Student: This site features a tryptophan on a helix, followed by a histidine and a proline in a loop. The target is the UPF0248 protein Ferp_1096 from Archaeoglobales: MRKYSLRDLINKVIWHPELDRKKLEIRFIDRPEGVSAIRGDEIEEVGHKFVFAHVPIPYHRIVEVRYDGKVIWRKGEKVDLSRI

The starting binder is a nanobody, numbered sequentially along its chain: EVQLVESGGGLVQPGGSLRLSCAASGVTSSNVSSGWFRQAPGKGREFVATHKAYGSSSRTNYADSVKGRFTISRDNAGNSVYLQMNSLRAEDTAVYYCLFYVFDPSDPYVGDTYWGQGTQVTVSS

Tutor: All structures and binding effects here are computed, not measured. Each candidate is compared with the reference, the best design so far.

Student: Binder Ser33 in CDR1 and Leu99 in CDR3 rest against target Trp15. Ser33 also hydrogen-bonds to its backbone, while Ser34 grazes it. Is S33R with S34G and L99D positive, negative or null for affinity?

Tutor: Strongly negative, the prediction says. Both newly charged residues touch Trp15, but the hydrogen bond goes. Charges may suit that greasy ring poorly.

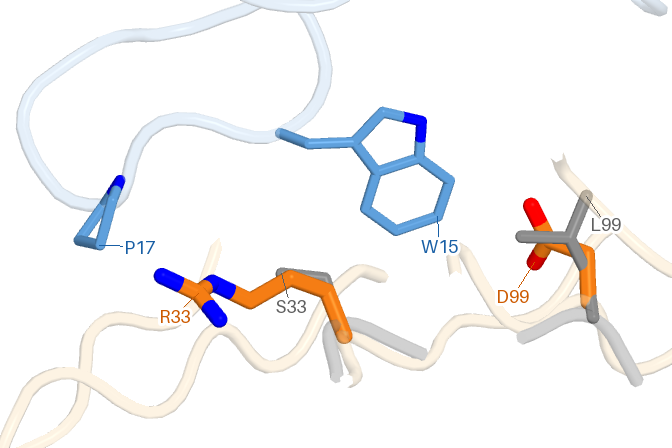
S33R and L99D near target Trp15 and Pro17, with old side chains gray, new ones orange and target residues blue. In every panel, a dashed line is a polar contact in that particular model; the discussion ignores those that don't recur across predictions.

Student: Would S34Y, S57R and P108S disrupt binding? Ser57 in CDR2 touches target Pro17, and Pro108's backbone in CDR3 hydrogen-bonds to target His16.

Tutor: No, predicted binding looks undisturbed, and the reference stays. Arg57 forms a salt bridge with target Glu18, perhaps offsetting the lost His16 bond. Tyr34 makes no lasting contact.

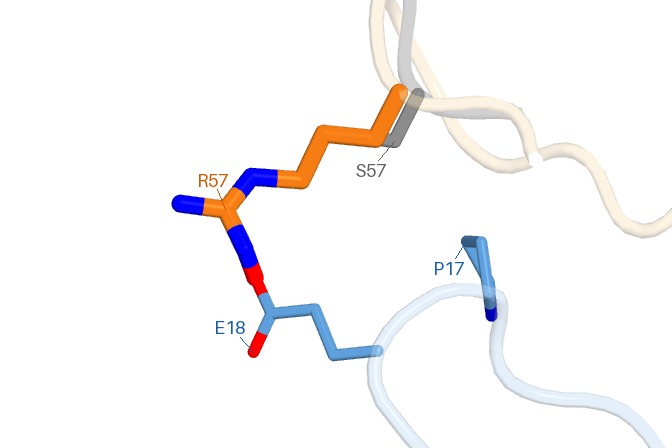
S57R near target Pro17 and Glu18.

Student: In CDR3, Asp107 pairs with target Arg2 and hydrogen-bonds to Tyr4, while Val110 brushes target Arg2 and Asp8. How would L99Y, D107I and V110W fare?

Tutor: Likely far worse than the reference, with no reliable pose predicted. Isoleucine cannot keep those polar bonds, and tyrosine may crowd Trp15.

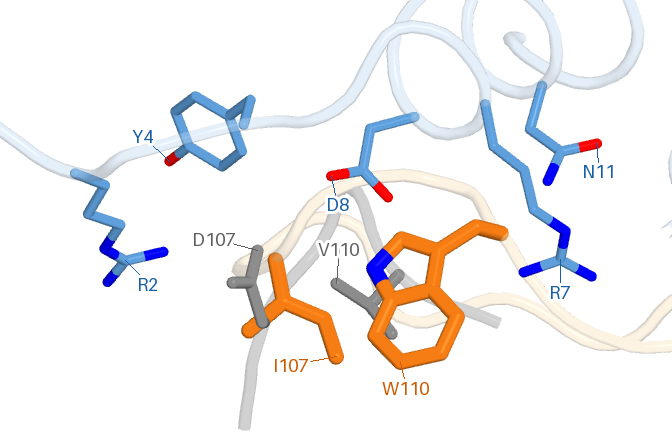
V110W and D107I near target Arg2, Tyr4, Arg7, Asp8 and Asn11.

Student: CDR2's Tyr54 lies against target His16 and Pro17. In CDR3, Tyr101 covers target Asn11 and Trp15, and Asp112 pairs with target Arg7. Would Y54A, Y101M and D112S make the complex more or less stable?

Tutor: Much less stable, as modelled. Ala54 and Ser112 lose their partners, and Met101 keeps only Trp15. Losing two rings and a salt bridge plausibly adds up.

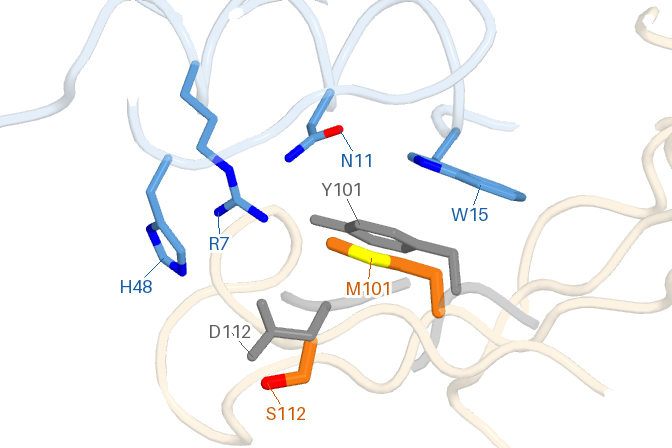
Y101M and D112S near target Arg7, Asn11, Trp15 and His48.

Student: CDR2's Arg59 touches target Pro17, and CDR3's Phe103 touches target Trp15 and His16. With R59F, Y101F and F103T, is binding stronger or weaker?

Tutor: Weaker, by prediction. Both new phenylalanines retain the old contacts, but Thr103 loses touch and binder Ser33 drops its hydrogen bond. No single cause stands out.

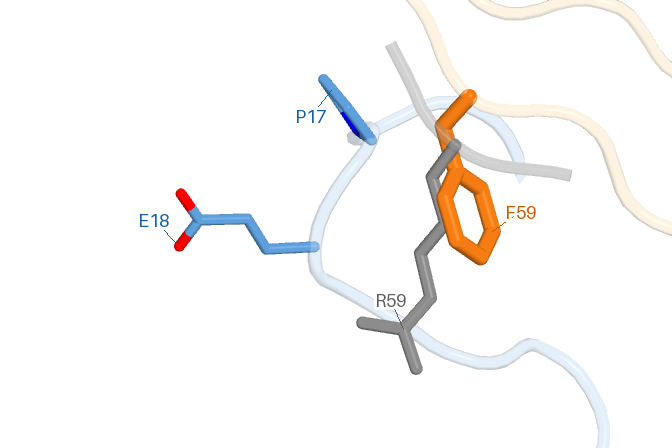
R59F near target Pro17 and Glu18.

Student: Tell me whether S57L, D107M and V110W, at the contacts with target Pro17, Arg2 and Tyr4, leave binding better or worse.

Tutor: Neither; predicted binding is about equal, so the reference stays. Leu57 spans target Pro17 and Glu18, Met107 touches Arg2 without a salt bridge, and Trp110 only grazes the target. Added packing may balance lost polar bonds.

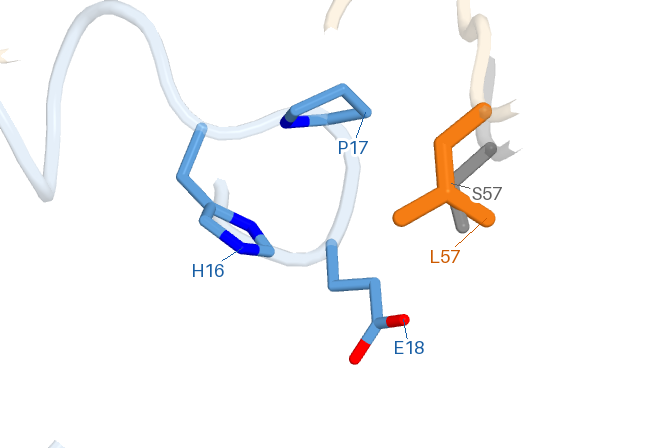
S57L near target His16, Pro17 and Glu18.

Student: Rate S33I, F103L and D112L, which replace partners of target Trp15, His16 and Arg7.

Tutor: Very negative, most likely; no dependable complex is predicted. Isoleucine may crowd Trp15, and Leu112 cannot balance Arg7's charge.

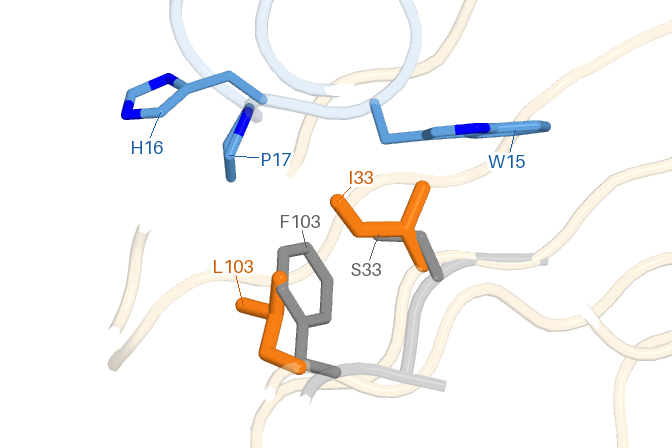
S33I and F103L near target Trp15, His16 and Pro17.

Student: Would Y101D, V110Q and G111T disrupt binding? Tyr101 covers target Asn11 and Trp15, while Val110 and Gly111 only skim the target, the latter at Arg7.

Tutor: Yes, severely, in the prediction, and the pose is uncertain. Aspartate is probably a poor substitute for a broad ring against Trp15.

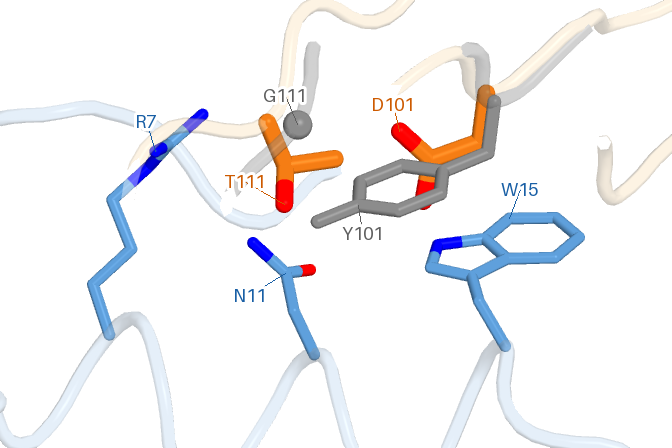
Y101D and G111T, overlaid on the reference pose, near target Arg7, Asn11 and Trp15.

Student: How would S34D with D112F fare, changing a glancing contact with target Trp15 and the salt bridge to Arg7?

Tutor: Likely worse than the reference. Neither new residue holds a contact. The missing bridge is a reasonable suspect, though Asp34 could contribute.

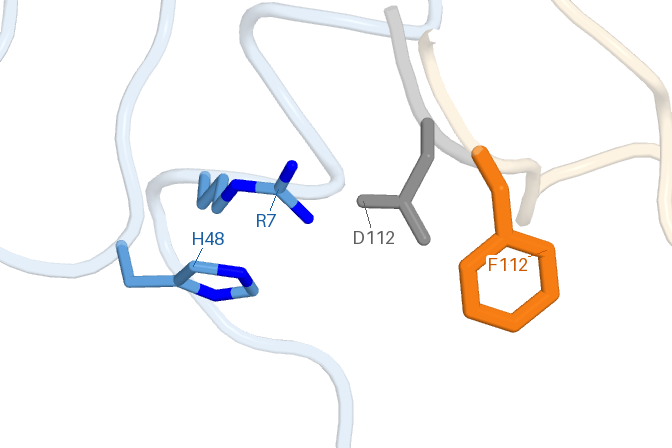
D112F near target Arg7 and His48.

Student: CDR2's Lys52 hydrogen-bonds to the backbone of target Val13, Ile14, His16 and Leu19, and lies along Trp15 and Pro17. Combine K52I with S33K and L99I, also beside Trp15: more or less stable?

Tutor: Far less stable, computationally, with no trustworthy pose. Three neighbors of Trp15 change shape at once, which may spoil the fit.

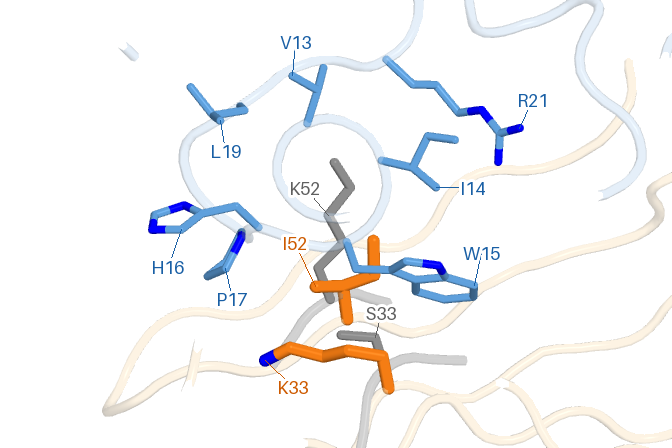
K52I and S33K near target Val13 through Pro17, Leu19 and Arg21.

Student: Thr50 in CDR2 also touches target Trp15. Stronger or weaker with S33E, T50I and Y54G?

Tutor: Much weaker, as predicted, and the binder finds no clear placement. Glutamate brings charge beside Trp15, and glycine leaves no ring for target His16 and Pro17; either could hurt.

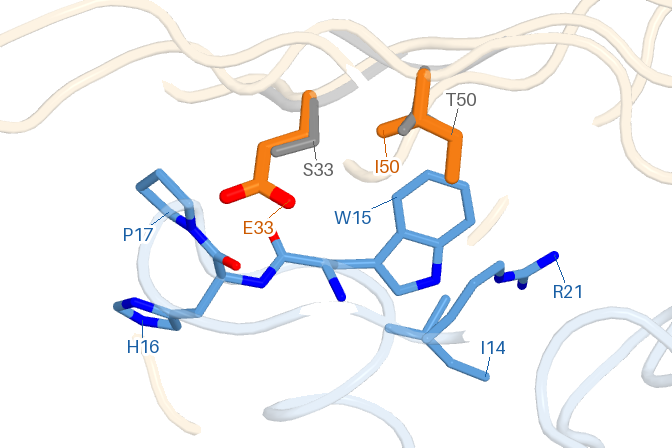
T50I and S33E, overlaid on the reference pose, near target Ile14 through Pro17 and Arg21.

Student: CDR3's Tyr109 touches target Tyr4, Lys12, His16 and Leu81, and Lys52 has those backbone bonds. Better or worse with K52L and Y109D?

Tutor: Better, by prediction, so both mutations enter the reference. Leu52 gives up the bonds but nestles against target Trp15 and Pro17. Asp109 keeps Leu81 and forms a salt bridge with Lys12. Nonpolar packing and charge pairing could each help. The earlier Ile52 had different branching and different accompanying mutations.

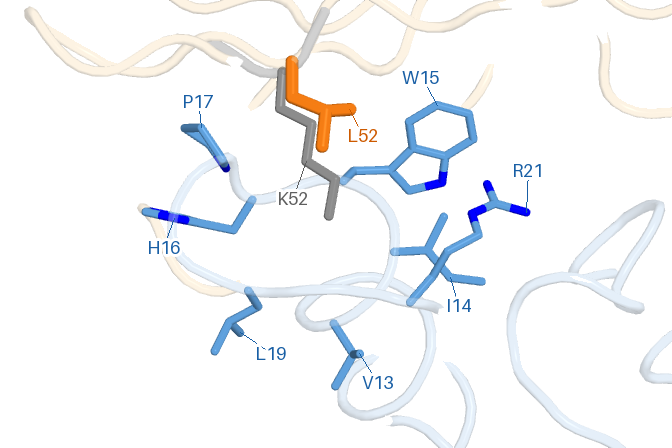
K52L near target Val13 through Pro17, Leu19 and Arg21.

Student: Binder Arg59 now hydrogen-bonds to the backbone of target Pro17 and Leu19. Rate R59K together with L99Y and Y101R, both at Trp15.

Tutor: Strongly negative, most likely, with no convincing pose. Lysine lacks arginine's forked hydrogen-bonding tip, and the pair beside Trp15 adds bulk and charge.

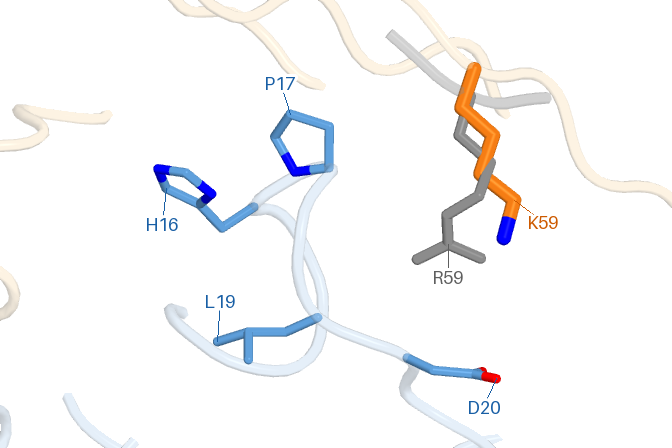
R59K, overlaid on the reference pose, near target His16, Pro17, Leu19 and Asp20.

Student: Would A53I and Y101K disrupt binding? CDR2's Ala53 just brushes target Pro17, and Tyr101 still covers Asn11 and Trp15.

Tutor: Yes, heavily, as modelled, leaving the pose unresolved. Losing the ring at 101 is a recurring suspect, although Ile53 might also crowd its surroundings.

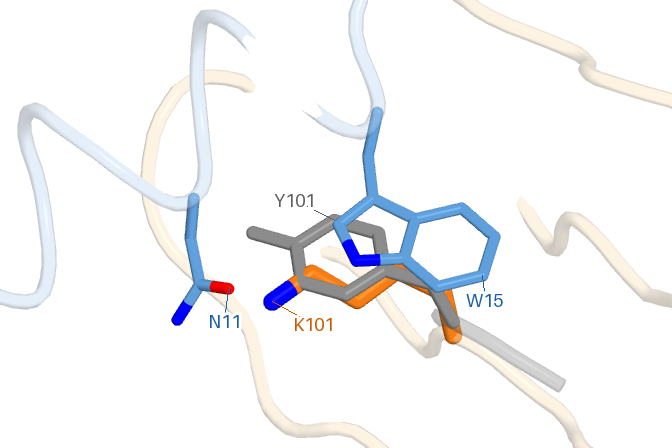
Y101K near target Asn11 and Trp15.

Student: Val110 now sits against target Arg2, Tyr4 and Asp8. How would V110A fare with S33T and R59H, at Trp15 and the Pro17 loop?

Tutor: Likely far worse than the reference; no firm pose emerges. Histidine may fall short of the target backbone, and alanine offers less surface.

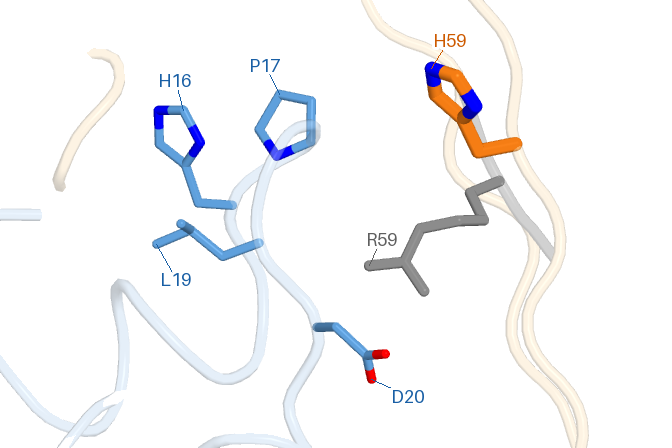
R59H near target His16, Pro17, Leu19 and Asp20.

Student: More or less stable with Y101I and V110H, changing the contacts at target Asn11 and Trp15 and around Tyr4?

Tutor: Much less stable, in the model, with no credible arrangement. Being nonpolar may not suffice at 101, though His110's share is unknown.

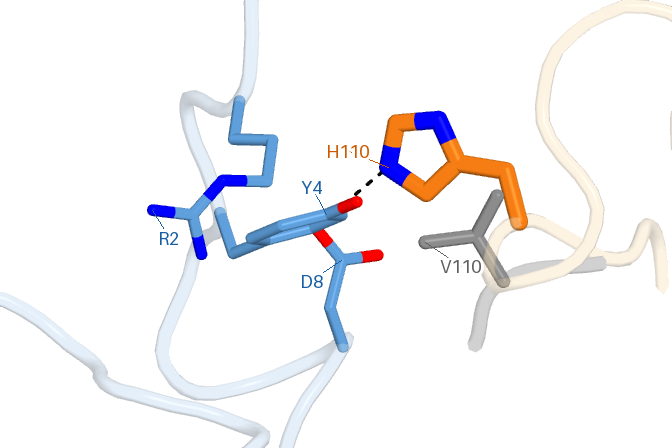
V110H near target Arg2, Tyr4 and Asp8.

Student: Ser33 still bonds to target Trp15, Ser57 touches Pro17, and CDR3's Thr113 grazes Trp15. Stronger or weaker with S33G, S57D and T113I?

Tutor: Far weaker, by prediction, with no settled pose. Glycine removes a side chain from Trp15's surroundings, and Asp57 might repel target Glu18.

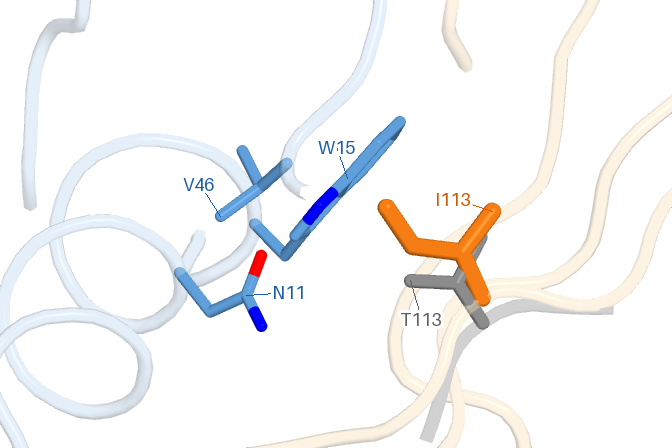
T113I, overlaid on the reference pose, near target Asn11, Trp15 and Val46.

Student: Better or worse with R59Y and Y101N, replacing the partners of the target's Pro17 loop and its Asn11 and Trp15?

Tutor: Much worse, as computed, and the binder cannot be placed reliably. Tyrosine probably cannot reproduce arginine's bonds, nor asparagine the ring's coverage.

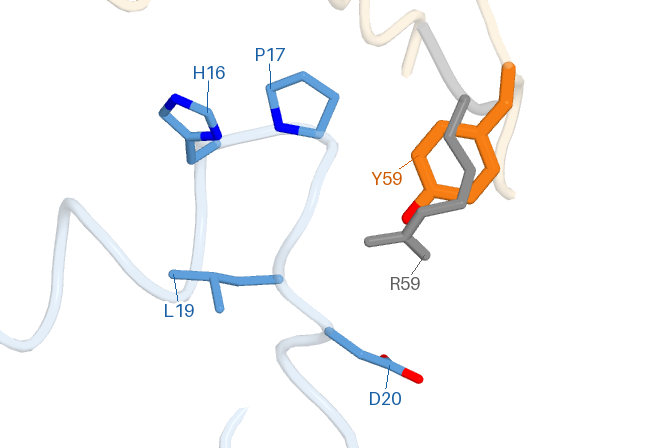
R59Y, overlaid on the reference pose, near target His16, Pro17, Leu19 and Asp20.

Student: Ser57 touches target Pro17, Ser58 brushes it, and Phe103 now contacts only target His16. Rate S57L, S58T and F103L.

Tutor: Positive, most likely, and all three are carried forward. Leu57 covers target Pro17 and Glu18, Thr58 still only brushes Pro17, and Leu103 loses contact. Binder Gly111 gains a backbone hydrogen bond to target Arg7, while Ser33 loses its bond. Broader packing may help, but Leu57 also appeared in a neutral candidate, so the credit stays shared.

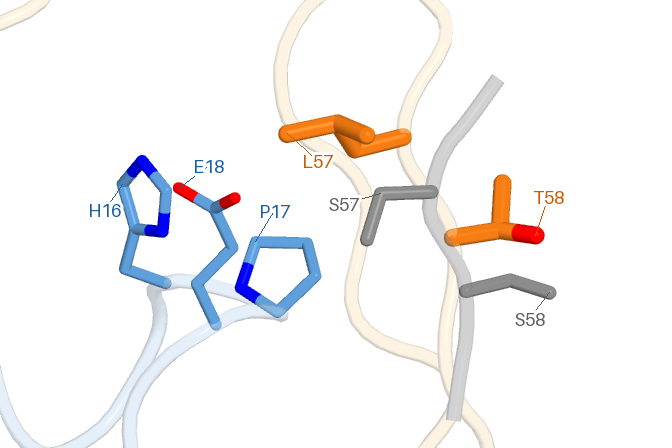
S57L and S58T near target His16, Pro17 and Glu18.

Student: Which design comes out best overall?

Tutor: This one, carrying K52L, S57L, S58T, F103L and Y109D. It is predicted to bind far better than the start, with a confidently modelled interface: EVQLVESGGGLVQPGGSLRLSCAASGVTSSNVSSGWFRQAPGKGREFVATHLAYGSLTRTNYADSVKGRFTISRDNAGNSVYLQMNSLRAEDTAVYYCLFYVLDPSDPDVGDTYWGQGTQVTVSS

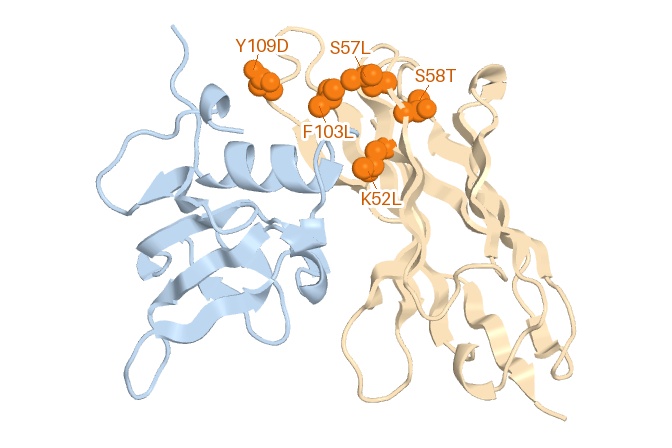
The final complex, with the target pale blue, the binder pale orange and side chains differing from the start as orange spheres.

Student: What does this target want from a binder?

Tutor: The predictions favor uncharged packing around target Trp15, from binder Ser33, Leu52, Leu99 and the ring of Tyr101. Along the target's Pro17 loop, they favor Tyr54's ring, Leu57's nonpolar surface and Arg59's hydrogen bonds to the backbone. Binder Asp112 and Asp107 answer target Arg7 and Arg2, though Asp107 looks more replaceable, and Asp109 and Val110 lie against target Tyr4.

They argue against charge or extra bulk at 33 and 99, removing the rings at 54 and 101, and replacing Arg59 or Asp112. Since mutations always came in groups, each preference remains an inference.